Mutating a nanobody against a BON domain protein

The target is a BON domain-containing protein from Geodermatophilus obscurus: MSEMSTDRSPELGQYEIRLEGRLHSRWAAWFDGMSLTNESDGTTVLSGPVVDQAALHGLLQKVRDAGLPLISVAQVDPPRPMCPAPSLADPSTHTGRST

The starting binder, a nanobody numbered sequentially along its chain, is: QVQLQESGGGLVEAGGSLRLSCLGSGLFSSITLVGWFRQAPGKEREFVASINWRRGTTNYADSVKGRFTISRDNAKNTVYLQMSSLKPEDTAVYYCAGLGVYNHDVWGQGTQVTVSS

In silico complex, binder last:
Amino acid sequence: MSEMSTDRSPELGQYEIRLEGRLHSRWAAWFDGMSLTNESDGTTVLSGPVVDQAALHGLLQKVRDAGLPLISVAQVDPPRPMCPAPSLADPSTHTGRST
Amino acid sequence: QVQLQESGGGLVEAGGSLRLSCLGSGLFSSITLVGWFRQAPGKEREFVASINWRRGTTNYADSVKGRFTISRDNAKNTVYLQMSSLKPEDTAVYYCAGLGVYNHDVWGQGTQVTVSS
């Protein structure tokens, strides 16, 4: 029950953005709100919550501007099936718990 | 080999303006991105602004959007940070950083910006 909630809601959920190459950890500050992990296969993973599409596009723009080849963008913990169903006709997959 | 040198720091009144410069020397053509970072006493280093060297596209931290402008002068191998409407919380050491091919990075030694009220 937080549709009108503040800006802190992670409305798009958790994301992993995988980049080719290693990025020195001191650049982590450039990706506010994301964790930076260098993987053993020589890739860099940015992971964390993304609050809206503007934030996602901002992260991708930073990746592009850094010149790092983008391997993948994945939603790791997608929101519970956000029933796109019209809330009126369909019990909306029985959202009774909002209950 | 690339080296970065910041200049333009100093003491300025709240509400004032200051322009920082980051001069690159050496094989600057290997740099893809130049950014400004800052670190206030007792705080972690934070991102301020960046500019892609070839494309000129920019990014800004939310805390400085509308007040700071990053730009470049390719002929002078220089990146500028124009700071306006300065606040005491902008007080920090400002670092210029370059990210190059294969994720090699280079950092300047920093320049102090102090905003007095």

Every structure and outcome here comes from prediction, with no binding measured.

Problem. Binder Leu33, in CDR1, rests against target Trp27, Trp30, Asp65 and Ala66. Suppose we mutate leucine 33 to proline. What happens to predicted binding?

Solution. It weakens, and no reliable complex emerges. Proline probably covers the tryptophans less well and may distort the backbone. The starting design remains our template, the best so far.

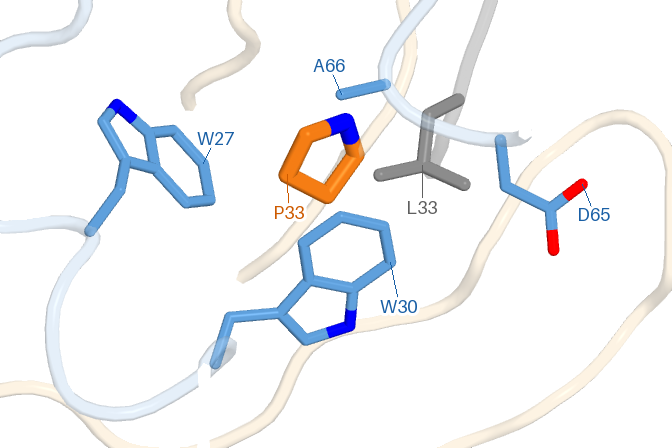
Leucine 33 to proline near target Trp27, Trp30, Asp65 and Ala66, with the old side chain gray, the new orange and the target's residues blue. Dashes in these pictures mark polar contacts in a single prediction; some don't hold up in repeat predictions, and the text doesn't count them.

Problem. Binder Asn52, in CDR2, touches target Asp65 and hydrogen bonds to its backbone. Would you expect asparagine 52 to lysine to loosen the hold?

Solution. Yes, the predicted hold loosens, and the binder's placement becomes uncertain. Lysine complements aspartate in charge but may be too long here.

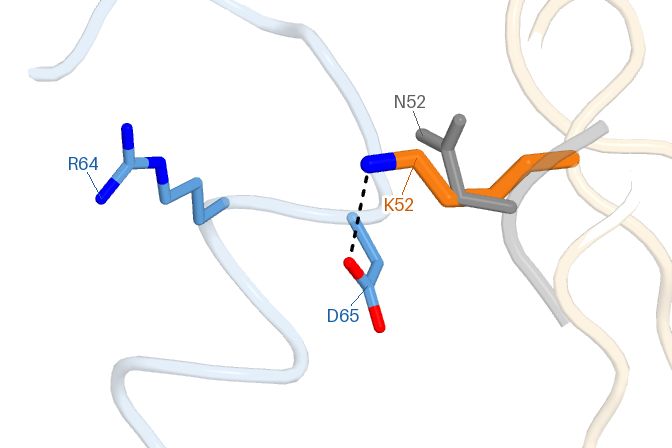
Asparagine 52 to lysine near target Arg64 and Asp65.

Problem. Could asparagine 52 to serine, at that same contact with target Asp65, boost affinity?

Solution. Yes, predicted affinity rises greatly. Ser52 gives up the backbone hydrogen bond but touches both Trp30 and Asp65 of the target. The binder shifts, adding contact between its Phe37 and target Arg26 while its Asn59 leaves target Lys62. A smaller side chain probably allows a better fit. This mutant becomes the template.

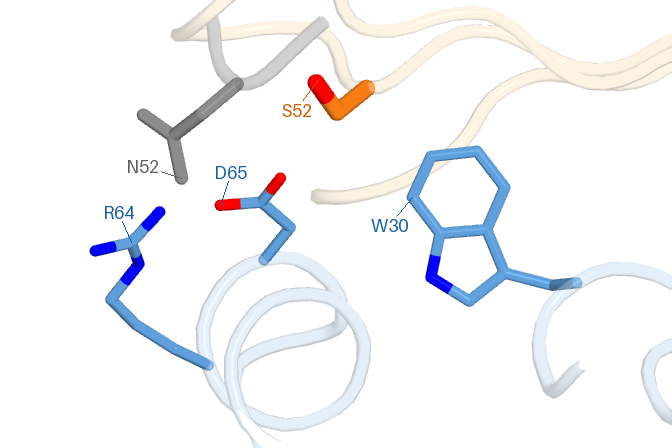
Asparagine 52 to serine near target Trp30, Arg64 and Asp65.

Problem. In CDR2, Ile51 grazes target Trp30, while Asn59 lies against it and hydrogen bonds to the target's Ala29 backbone. Does isoleucine 51 to tyrosine with asparagine 59 to methionine disrupt association?

Solution. Yes, severely, in the prediction. Tyr51 finds no lasting contact, Met59 meets target Lys62 instead, and the shifted binder loses contacts with target Trp30 and Ala66. Either mutation could be responsible.

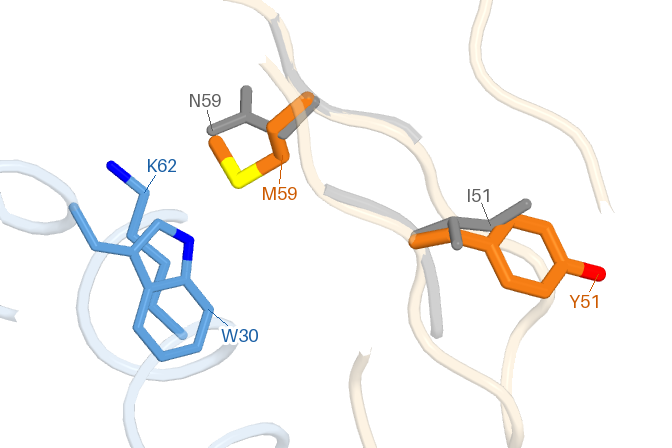
Isoleucine 51 to tyrosine and asparagine 59 to methionine near target Trp30 and Lys62, with the old binder laid onto the new pose.

Problem. Binder Ser52 sits against target Trp30 and Asp65. How does serine 52 to isoleucine look for binding?

Solution. Very poor: predicted binding deteriorates sharply, with no dependable docking. As with lysine, a larger side chain seems to crowd this spot.

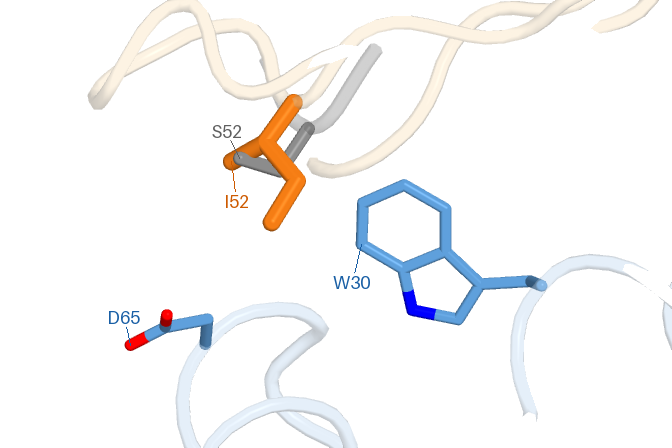
Serine 52 to isoleucine near target Trp30 and Asp65.

Problem. Binder Gly35 brushes target Trp27, Ser50 touches target Trp30, and Leu99 in CDR3 meets target Leu23 and Trp27. Suppose we combine glycine 35 to tryptophan, serine 50 to isoleucine and leucine 99 to tryptophan. What happens?

Solution. Predicted binding weakens greatly, and no convincing complex forms. Together, three larger side chains may fill the space the target's tryptophans need.

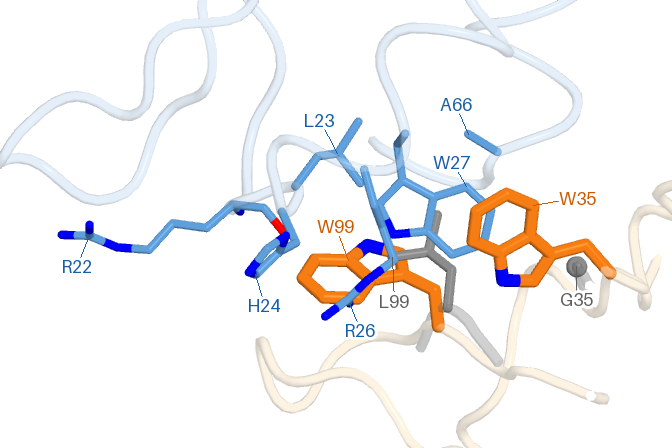
Leucine 99 to tryptophan and glycine 35 to tryptophan near target Leu23, Trp27 and Ala66.

Problem. Binder Leu33 covers target Trp27, Trp30 and Ala66, with Gly35 at the edge of that Trp27. Would you expect leucine 33 to glutamine plus glycine 35 to lysine to loosen the hold?

Solution. Yes, the modelled hold is much looser and the placement unreliable. Both put polar groups against a hydrophobic patch, though their effects cannot be separated here.

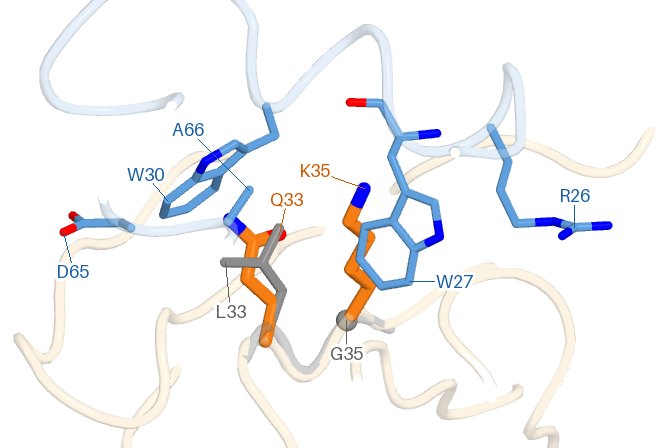
Leucine 33 to glutamine and glycine 35 to lysine near target Trp27, Trp30 and Ala66, with the mutant laid onto the template's pose.

Problem. Binder Ser50 and Ala97 lie against target Trp30 and Trp27, respectively. Could serine 50 to lysine with alanine 97 to phenylalanine boost affinity?

Solution. No, predicted affinity falls steeply, leaving no trustworthy arrangement. Added bulk beside either tryptophan is a plausible cause.

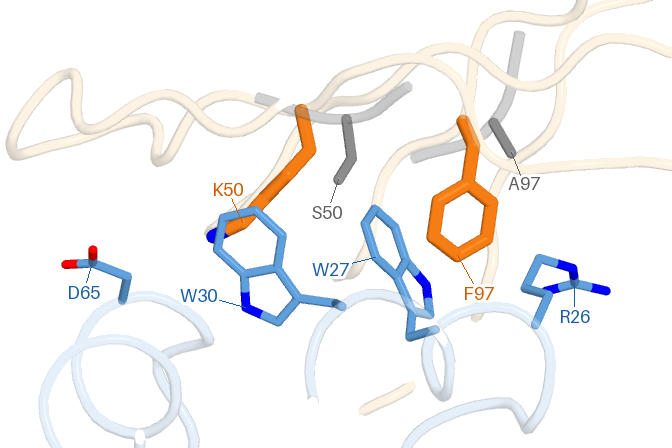
Serine 50 to lysine and alanine 97 to phenylalanine near target Trp27 and Trp30.

Problem. Binder Tyr102, in CDR3, has no consistent contact with the target. Does tyrosine 102 to glutamate disrupt association?

Solution. No, predicted association is essentially unaffected. Glu102 also stays unengaged, which probably explains the tolerance. The template keeps tyrosine.

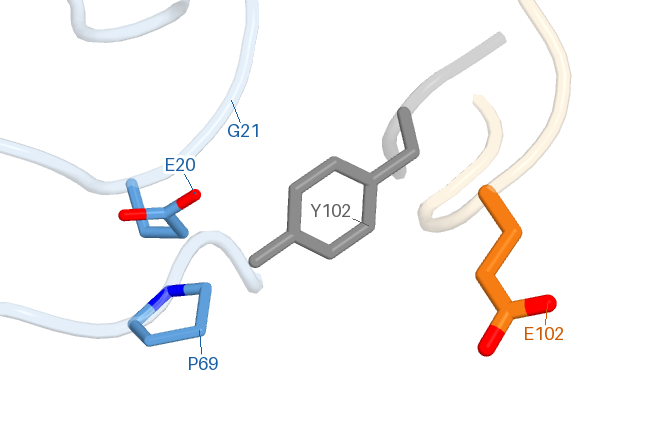
Tyrosine 102 to glutamate near target Glu20, Gly21 and Pro69.

Problem. In CDR3, Gly98 skims target Trp27 and Val101 touches target Gly67. How does glycine 98 to tryptophan with valine 101 to phenylalanine look?

Solution. Very poor, with a large predicted loss. Trp98 still only skims the target, and Phe101 loses the valine's contact. That hardly explains so large a drop; the rings may disturb the loop's shape.

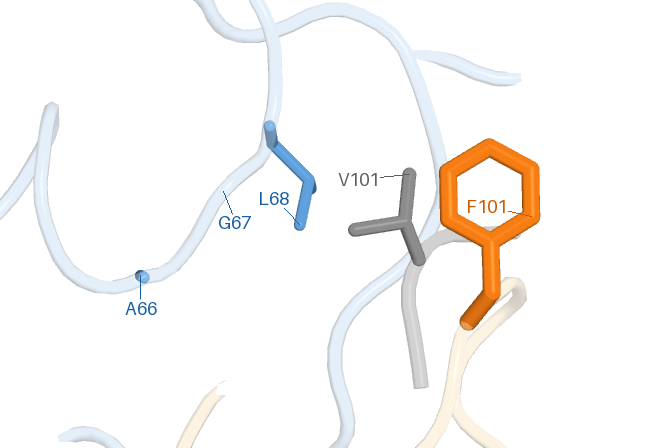
Valine 101 to phenylalanine near target Ala66, Gly67 and Leu68.

Problem. Binder Arg55, in CDR2, forms a salt bridge with target Asp65 but also meets the like-charged target Arg64. Binder Ala97 and Leu99 both touch target Trp27. Suppose we introduce arginine 55 to lysine, alanine 97 to glycine and leucine 99 to methionine. What happens?

Solution. Predicted binding weakens. Lys55 touches target Asp65 without the salt bridge, and Gly97 scarcely reaches target Trp27. Met99 keeps the leucine's contacts and adds target Ala66, apparently too little to compensate.

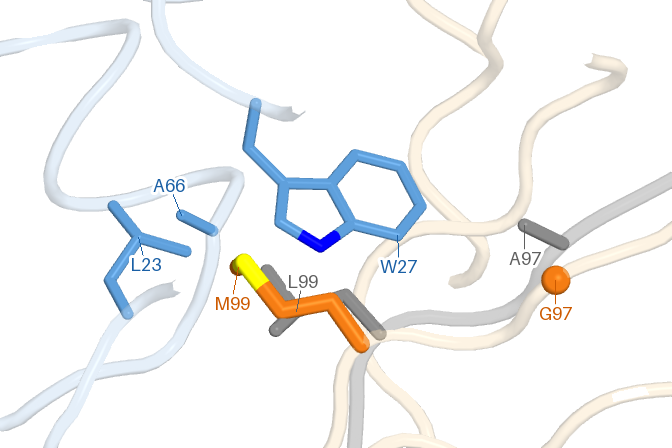
Leucine 99 to methionine and alanine 97 to glycine near target Leu23, Trp27 and Ala66.

Problem. Binder Thr57, in CDR2, touches target Trp30 and hydrogen bonds to target Asp65, while Asn103 in CDR3 has no stable partner. Would you expect threonine 57 to arginine with asparagine 103 to glycine to loosen the hold?

Solution. No, the predicted hold tightens. On the target, Arg57 lies along Trp30 and Lys62, hydrogen bonds to Gln61 and forms a salt bridge with Asp65, despite nearby Arg64. Gly103 brushes target Arg22 and Leu68. Binder Tyr102 gains a backbone hydrogen bond to target Arg22, and binder Ser52 hydrogen bonds to target Asp65. Arginine's reach and glycine's flexibility may both help. This is the new template.

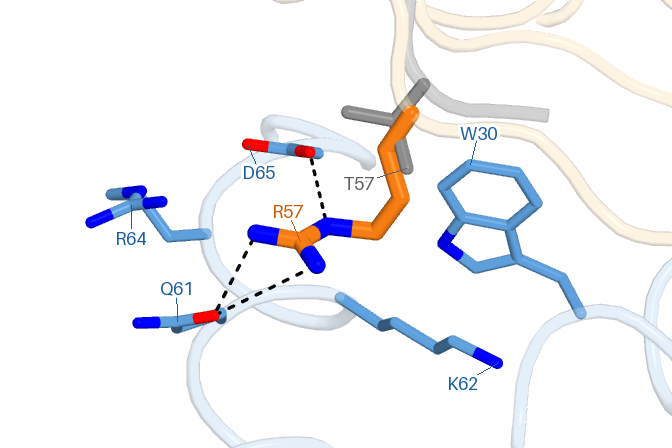
Threonine 57 to arginine near target Trp30, Gln61, Lys62, Arg64 and Asp65.

Problem. Binder Leu33 still covers target Trp27, Trp30 and Ala66. Could leucine 33 to glutamine, on its own, boost affinity?

Solution. No, predicted affinity drops sharply, and the docking becomes unreliable. Glutamine is close to leucine in size, so its polarity is the likely problem.

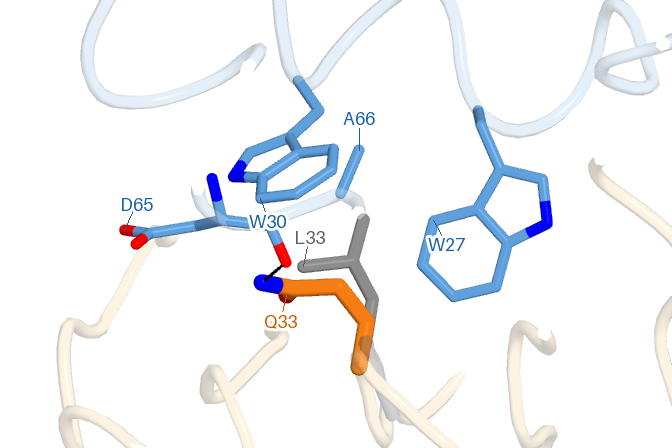
Leucine 33 to glutamine near target Trp27, Trp30, Asp65 and Ala66.

Problem. Binder Asn59 hydrogen bonds to the backbone of target Ala29 and touches target Trp30. Does asparagine 59 to leucine disrupt association?

Solution. No, the prediction hardly changes. Leu59 nestles against both residues, so hydrophobic contact seems to replace the hydrogen bond. The template keeps asparagine.

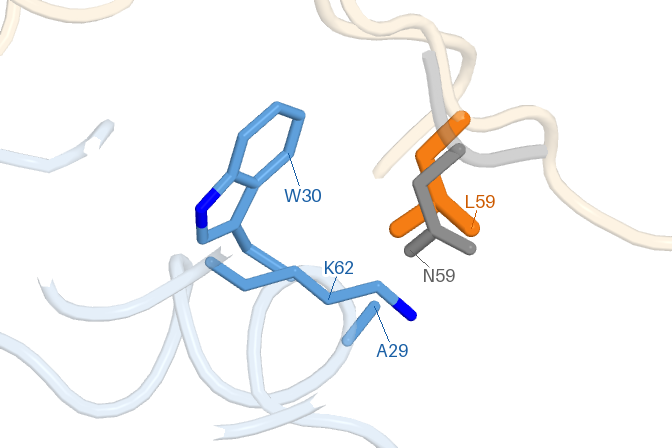
Asparagine 59 to leucine near target Ala29, Trp30 and Lys62.

Problem. Binder Thr32, in CDR1, touches target Ala66 and Gly67 and hydrogen bonds to the former's backbone. How does threonine 32 to asparagine look?

Solution. Unremarkable, with predicted binding about level. Asn32 preserves those interactions, suggesting either small polar residue serves. Threonine stays.

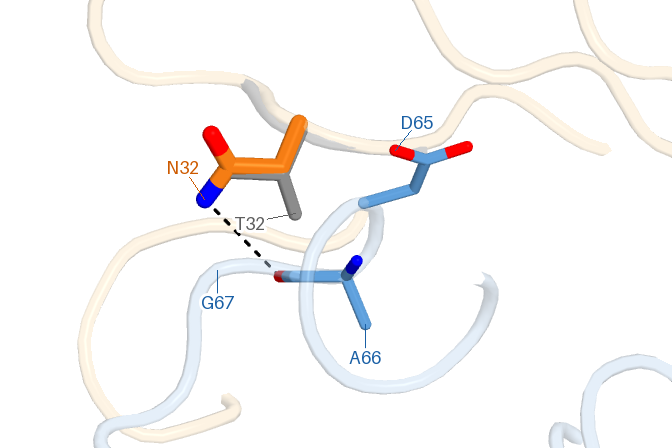
Threonine 32 to asparagine near target Asp65, Ala66 and Gly67.

Problem. Binder Ser52 touches target Trp30 and hydrogen bonds to target Asp65, while Gly103 grazes target Arg22 and Leu68. Suppose we pair serine 52 to threonine with glycine 103 to arginine. What happens?

Solution. Predicted binding weakens greatly. Thr52 still touches target Asp65 but loses the hydrogen bond and target Trp30, while Arg103 lies against target Arg22. Crowding at 52 would fit earlier mutants, but Arg103 may share the blame.

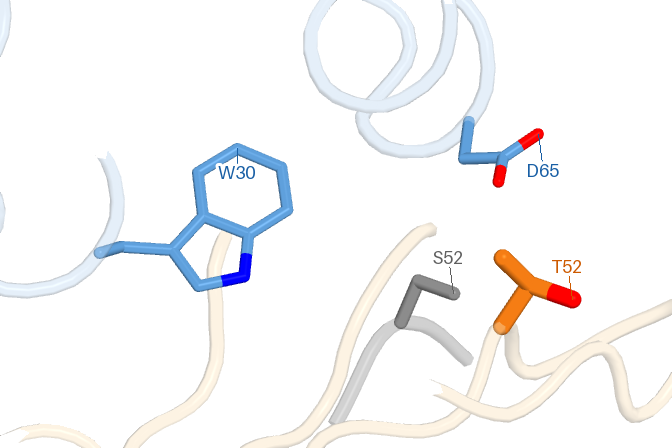
Serine 52 to threonine near target Trp30 and Asp65.

Problem. Binder Arg55 bridges to target Asp65 beside target Arg64, while Ser30 and Val101 now lack regular contacts. Would you expect serine 30 to glycine, arginine 55 to threonine and valine 101 to arginine to loosen the hold?

Solution. No, the modelled hold tightens. Thr55 hydrogen bonds to target Asp65, and binder Arg54 takes over the salt bridge, though it too sits near target Arg64. Gly30 and Arg101 make no lasting contact. The rearrangement around the aspartate may explain the gain, but no mutation is tested alone. All three enter the template.

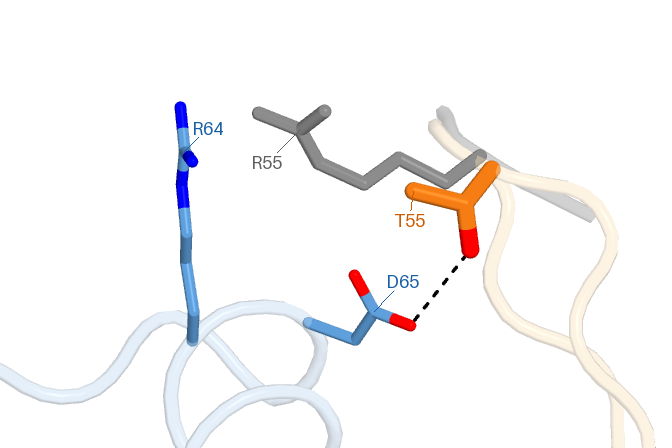
Arginine 55 to threonine near target Arg64 and Asp65.

Problem. Binder Arg57 engages target Trp30, Gln61, Lys62 and Asp65, and Ala97 touches target Trp27. Could arginine 57 to valine with alanine 97 to phenylalanine boost affinity?

Solution. No, predicted affinity falls greatly. Val57 makes only glancing contacts, without the salt bridge or hydrogen bond. Phe97 still meets target Trp27, but binder Phe37 leaves target Arg26. Lost polar bonds and added bulk could both matter.

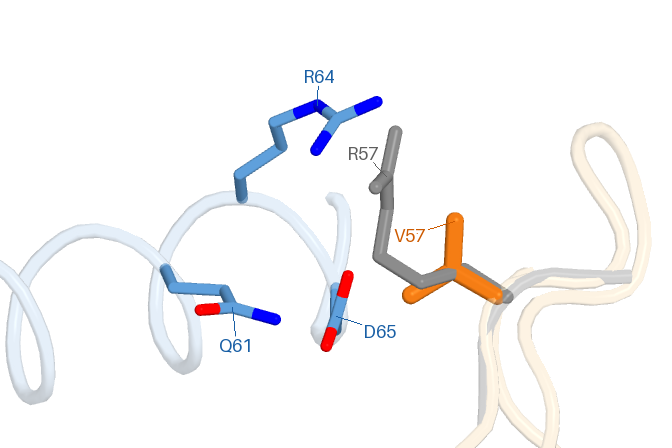
Arginine 57 to valine near target Gln61, Arg64 and Asp65, with the old binder laid onto the new pose.

The best design carries Gly30, Ser52, Thr55, Arg57, Arg101 and Gly103. It has a confidently modelled interface and is predicted to bind far better than the start. Its sequence is: QVQLQESGGGLVEAGGSLRLSCLGSGLFSGITLVGWFRQAPGKEREFVASISWRTGRTNYADSVKGRFTISRDNAKNTVYLQMSSLKPEDTAVYYCAGLGRYGHDVWGQGTQVTVSS

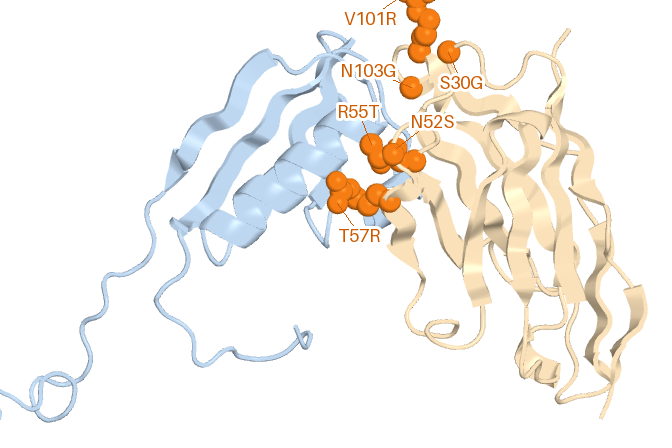
The final complex, with the target pale blue, the binder pale orange and side chains that differ from the start as orange spheres.

The predictions favor hydrophobic cover for the target's helical Trp27 and Trp30, from binder Leu33 and Leu99, with small residues alongside at 35, 50 and 97. Serine at 52 gives the clearest gain. Around target Asp65 they favor salt bridges and hydrogen bonds, supplied by binder Arg54, Thr55 and Arg57. Binder Asp105, never mutated, pairs with target Arg26 and hydrogen bonds to target Trp27.

Binder position 32 accepts threonine or asparagine, and 59 accepts asparagine or leucine. The predictions disfavor proline or glutamine at 33, anything larger than serine at 52 and, on the evidence of combined mutations only, extra bulk facing the two tryptophans.